A nanobody against the co-chaperonin GroES

The starting design was a 125-residue nanobody modelled against the side of GroES from a bacterium of the Terrabacteria group, with CDR3 supplying most of the interface. All structures and binding effects described here were predicted by computation, and none is an experimental finding.

Target sequence: MIRPLEDYVVLSVKKEEKTTVSGIILATEDKDKPAMGKVISIGPKVENIKVNDEVIYQSYAGTKVKLDEVEYLLVQSKNILAIVEK

Starting nanobody: QVQLQESGGGLVQAGGSLRLSCAASGGKYPIYVMGWFRQAPGKEREFVAASDWSRGKTYYADSVRGRFTISRDNAKNTVYLEMNSLKPEDTAVYYCAAVDVPIPIPSSEEFYDFWGQGTQVTVSS

A model of the two together, with the target as the first chain:
């Protein structure tokens, strides 16, 4: 569990897996995809963003951190551009 | 949109066994965690057990550890809950729940985005 400081948000990034005709799973084509993630935790200064929100964040923003074989993205709330409404 | 379909609930005598199934379909993203919560009448919904597909990990609530076994069928996107040595206090509606991002198995219901309709398990004395 990561507890972010200040106005940082911890995201888990949405990933699609594509299987080739030979059955090999391709690495994602991340450059062409919208930058989307799920909010896992929020820092004490974060406003208007809640845990479990699905968000669009600024491409290439933030710092990737791997903990216990799970990759997270730590990003400042200012780099979260939108919340996806259901 | 991910849809979860439970089956296997019913009436059983104390000391008996039941096996619940939950199949996931739809959705744009892989399901990383699937598990079970339950809610007895007049009580809050509580965590039972969950499995992490990608890391082969399982987690059980203390009240069911040793009596319940969670397993999975990777090909069918299906999780099973084998319930043995059932007690009247296991009587509840059992809900399947799932998460479509990589996350350590959560025991809090707020982290689960997708839920089934529930299946009744009744254990008679």

Numbering runs sequentially along each chain and follows no antibody scheme. In CDR3, D100 and D113 formed salt bridges with target K14 and K38, V101 lay against target S12, K14 and K38, and I103 rested on target I40. The backbones of binder P102, E110 and F111 hydrogen-bonded to target S12, N52 and K38, respectively. In CDR1, Y29 leaned on target K14 and E16, and P30 on target E17, while R55 of CDR2 reached target D68 and V70. All mutations were made in the nanobody, each on the running best.

1. R55Q came out behind the starting design in the prediction. The arginine had hydrogen-bonded to the backbone of target D68 and lain against V70. Glutamine is shorter and uncharged, perhaps a poorer partner for this acidic loop, but the variant could not be placed reliably enough to tell.

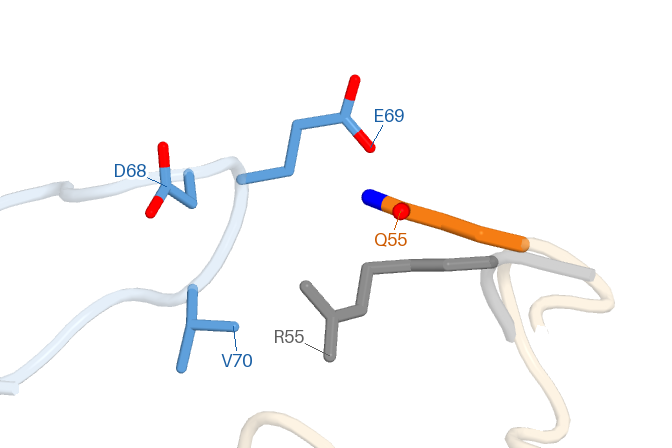
R55Q laid onto the earlier pose near target D68, E69 and V70, with the old side chain gray, the new one orange and target residues blue, as in all close-ups. The close-ups each come from a single predicted structure, whose polar contacts are dashed; only those that persist from model to model count as bonds in the text.

2. With D100N, the design fell behind in the prediction. Asparagine keeps the shape of aspartate but lacks the charge for a salt bridge with target K14. No dependable pose emerged, suggesting that the charge mattered.

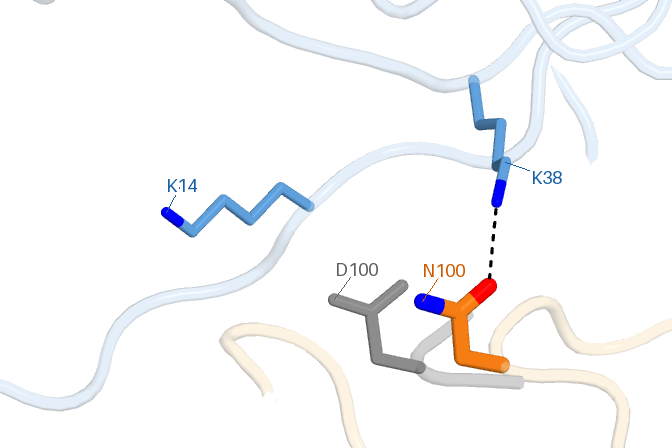
D100N beside target K14 and K38.

3. Y29N and F111V together came out behind in the prediction. The tyrosine had covered target K14 and E16, and the phenylalanine had touched target V51 while its backbone bonded to K38. Both mutations traded a ring for a small side chain. The pose became uncertain, and either could have been responsible.

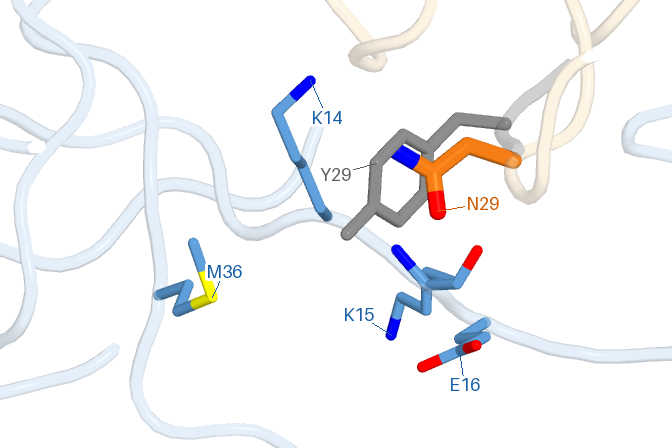
Y29N with target K14, K15, E16 and M36.

4. The prediction put the variant carrying P104I and E110W behind the running best. P104 had only grazed target V70 and Y72, and E110 had bonded to target N52 through its backbone. Losing a rigid proline or adding a bulky indole might have disturbed CDR3, but without a credible pose the contacts offered no explanation.

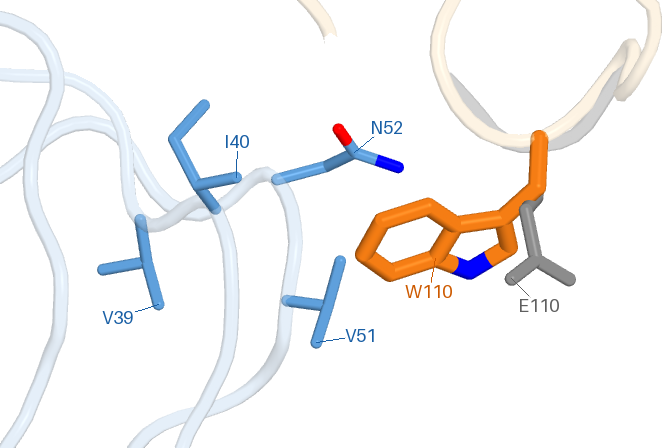
E110W laid onto the earlier pose near target V39, I40, V51 and N52.

5. P30F with I103T came out about level in the prediction. Where proline had touched target E17, F30 lay on the hydrophobic target stretch I25, L26 and A27 and made a backbone-to-backbone hydrogen bond with K15. Binder K28 and N77 also gained bonds to target E17. T103, however, only brushed target I40, on which isoleucine had rested. A gain in CDR1 may have offset a loss in CDR3, and neither mutation was kept.

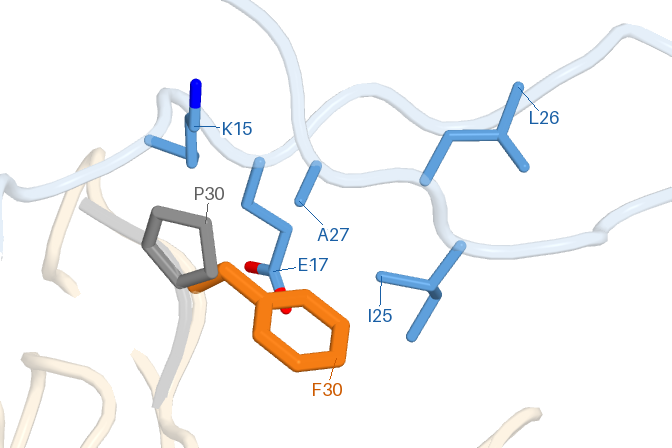
P30F with target K15, E17, I25, L26 and A27, the old binder laid onto the new pose.

6. P30Y and Y32W came out ahead in the prediction. Y30 bonded backbone to backbone with target K15 and settled on I25 and A27. W32 lay against target K15 and A27, whereas the smaller tyrosine had scarcely reached K15. Binder K28 and framework N77 again bonded to target E17. Unlike proline, tyrosine has a backbone NH to donate, and both new rings could cover nonpolar surface. Their separate contributions were unknown, and both were carried forward in the new running best.

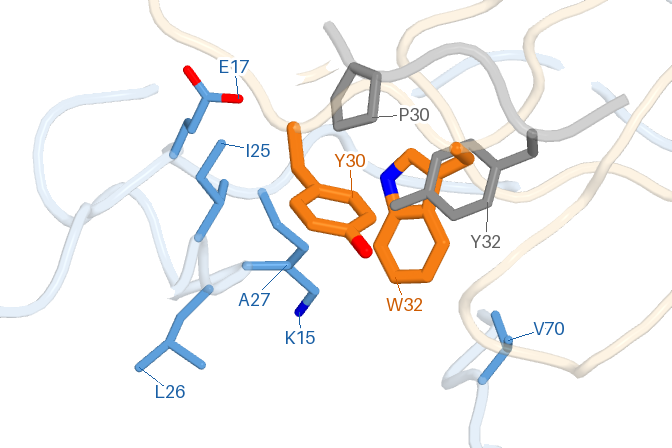
P30Y and Y32W among target K15, E17, I25, L26, A27 and V70.

7. Combining Y29I with D113T left the design far behind in the prediction. In the running best, Y29 lay on target K14, E16 and D30 and hydrogen-bonded to D30, while D113 paired with target K38. Isoleucine lacks the ring and hydroxyl, and threonine lacks the charge. No reliable pose remained, and the two effects could not be separated.

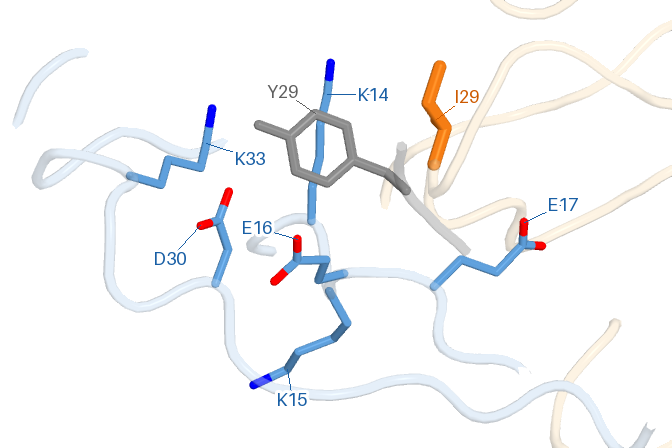
Y29I laid onto the earlier pose near target K14, K15, E16, E17, D30 and K33.

8. Y30P and F111Y came out far behind in the prediction, with no settled pose. Restoring proline removed the ring that had covered target I25 and A27, along with the NH available for pairing with K15. That was a plausible cause, although the hydroxyl added to F111, then resting on target V51 and N52, could also have contributed.

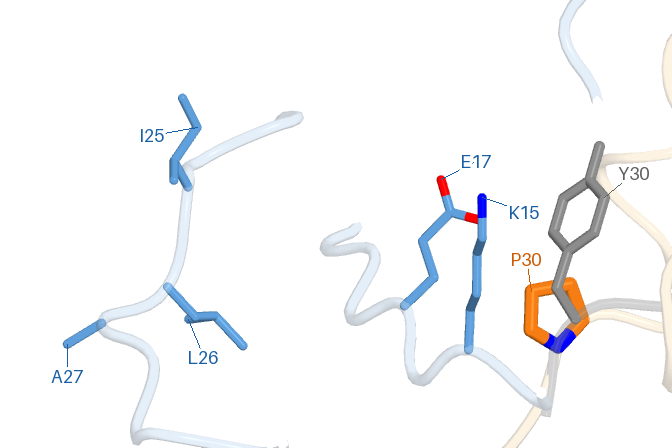
Y30P with target K15, E17, I25, L26 and A27.

9. Y29Q alone put the design far behind in the prediction. Glutamine can form hydrogen bonds but has no broad ring to lay across target K14 and E16, and the variant could not be positioned with confidence. This isolated mutation suggested that the ring of Y29 was valuable.

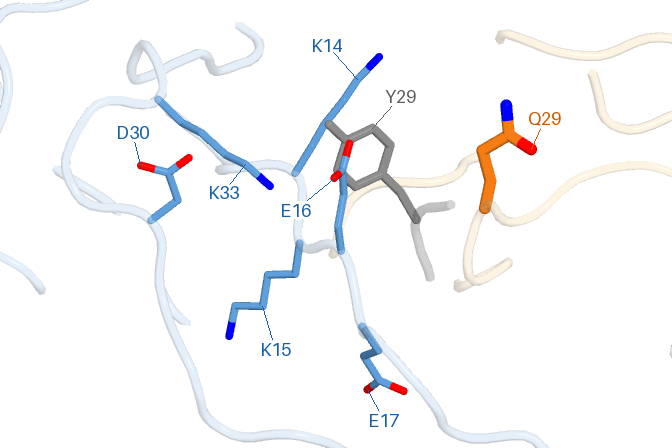
Y29Q with target K14, K15, E16, E17, D30 and K33.

10. The pairing of Y29I with P104L finished far behind in the prediction. It removed the tyrosine from target K14, E16 and D30, and the proline that by then touched target M1. The pose was again undefined. The result fitted a need for a ring at binder position 29, though the leucine may have shared the blame.

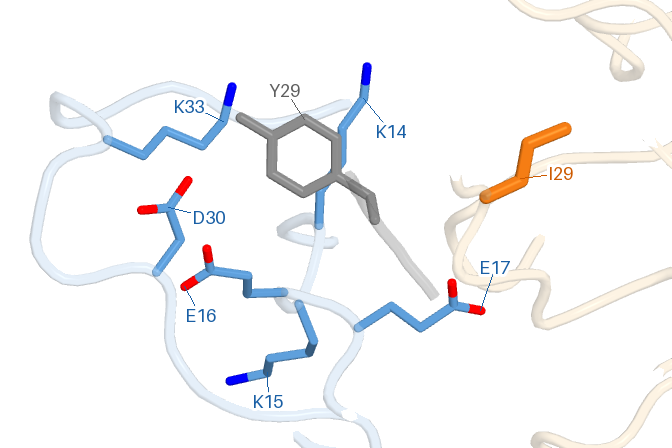
Y29I laid onto the earlier pose beside target K14, K15, E16, E17, D30 and K33.

11. D100A came out far behind in the prediction. The aspartate had both pressed against target K14 and formed a salt bridge with it. Alanine offers little surface and no charge, which probably explains why no stable placement was found.

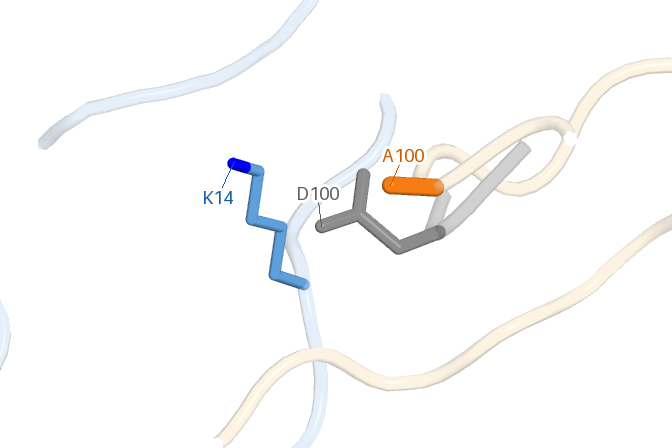
D100A laid onto the earlier pose beside target K14.

12. For D100T, the prediction placed the design far behind the running best. A hydroxyl apparently could not replace the carboxylate facing target K14, and the pose was unresolved. With asparagine and alanine also trailing, the common factor appeared to be the missing negative charge.

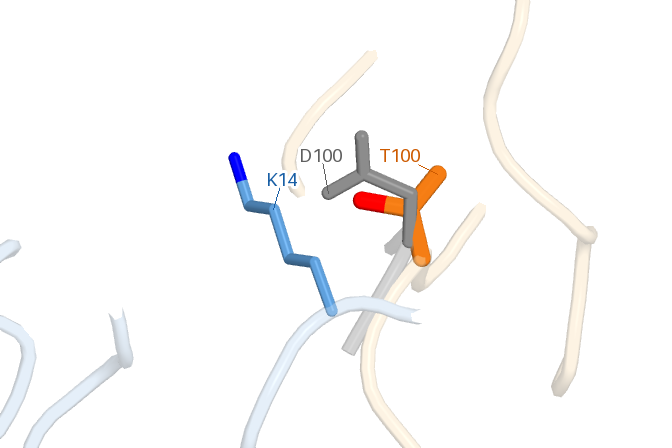
D100T beside target K14.

13. P102N landed far behind in the prediction and gave no trustworthy pose. The proline had rested on target V70 while its backbone bonded to S12. Asparagine is more polar and flexible, so it may have lost both the nonpolar contact and the loop shape that presented that bond.

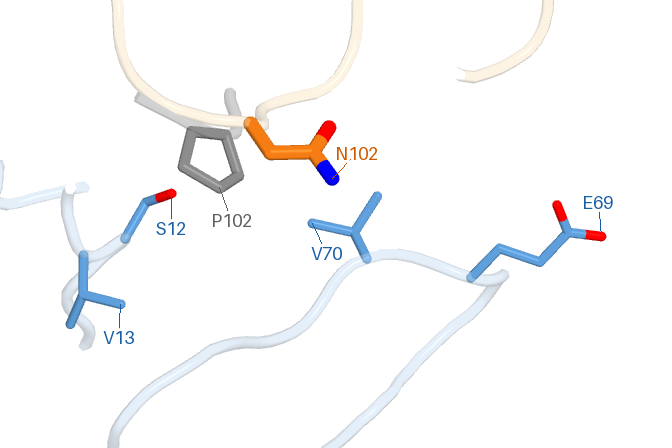
P102N with target S12, V13, E69 and V70.

14. I105D came out far ahead in the prediction and became the running best. Neither side chain made a lasting contact with the target. Elsewhere, binder R55 gained a salt bridge with target D68 and a hydrogen bond to its backbone, and P104 came to rest on target I40, while binder K28 and Y29 lost their contacts with target D30. Aspartate may have favored a better CDR3 conformation, but the contacts at the mutated position did not explain the gain.

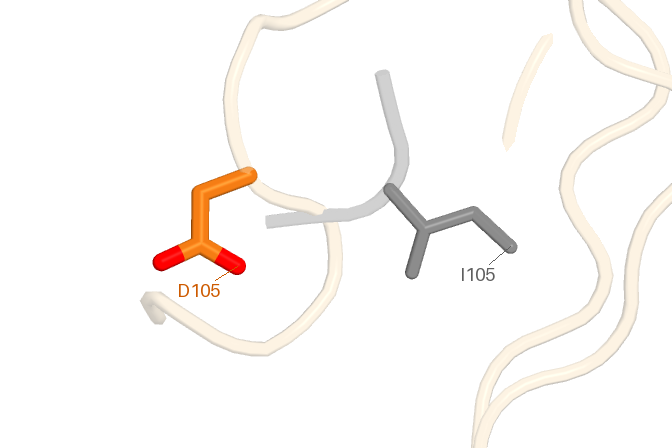
I105D, with the old binder laid onto the new pose and no target residue close enough to draw.

15. Together, P102G and I103F fell far behind in the prediction, leaving the pose in doubt. P102 had still engaged target S12 and V70, whereas I103 by then only skimmed target Y72. Glycine, like asparagine, would loosen the loop and give up the proline ring, although the bulkier phenylalanine could not be ruled out as a cause.

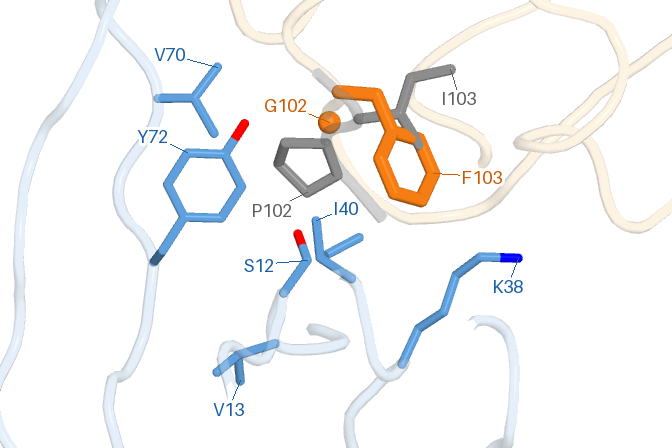
P102G and I103F laid onto the earlier pose near target S12, V13, K38, I40, V70 and Y72.

16. R55D with D100Y came out far behind in the prediction. R55 had lain along target D68, E69 and V70 and paired with D68, but D55 kept no steady contact, as might be expected of an acid facing acids. Y100 leaned on target K38 in place of the salt bridge with K14. The pose shifted, binder N74 lost its bond to the backbone of target I25, and binder P104 and F111 left target M1. Either mutation could have driven the loss.

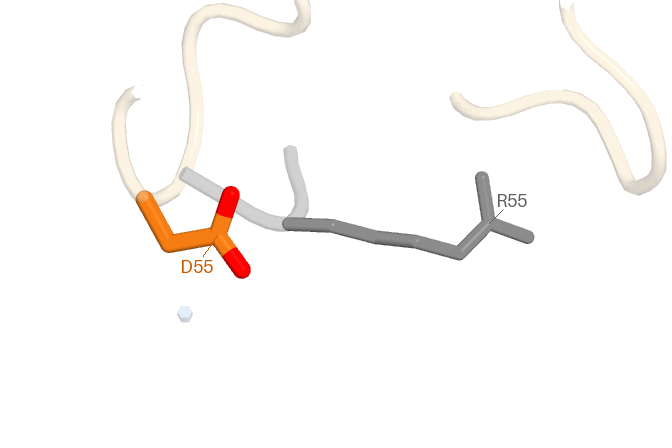
R55D, with the old binder laid onto the new pose and no target residue close enough to draw.

The best design overall was variant 14, carrying P30Y, Y32W and I105D. It came out far ahead of the start in the prediction, with a confidently modelled interface.

Final nanobody: QVQLQESGGGLVQAGGSLRLSCAASGGKYYIWVMGWFRQAPGKEREFVAASDWSRGKTYYADSVRGRFTISRDNAKNTVYLEMNSLKPEDTAVYYCAAVDVPIPDPSSEEFYDFWGQGTQVTVSS

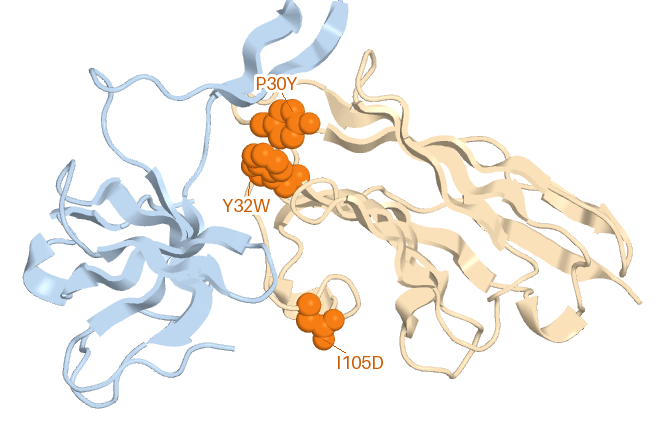
The final complex, with the target pale blue, the binder pale orange and side chains that differ from the start as orange spheres.

Against this face of GroES, the predictions favored charge complementarity: binder D100 opposite target K14, and R55 along the acidic D68–E69 loop. Binder D113 also paired with target K38, though it was never mutated alone. In CDR1 they favored aromatic side chains, with Y29 across target K14 and E16, and Y30 and W32, introduced together, over the I25–A27 stretch. Backbone bonds from binder K28 and Y30 to target E17 and K15, and bonds from framework N74 and N77, completed that side. In CDR3 they favored proline at 102, against target S12 and V70, and aspartate over isoleucine at 105, despite its lack of direct contact. The changes to avoid, by these predictions, were neutralizing D100, removing the positive charge of R55, stripping the ring from Y29 and replacing P102 with a flexible residue.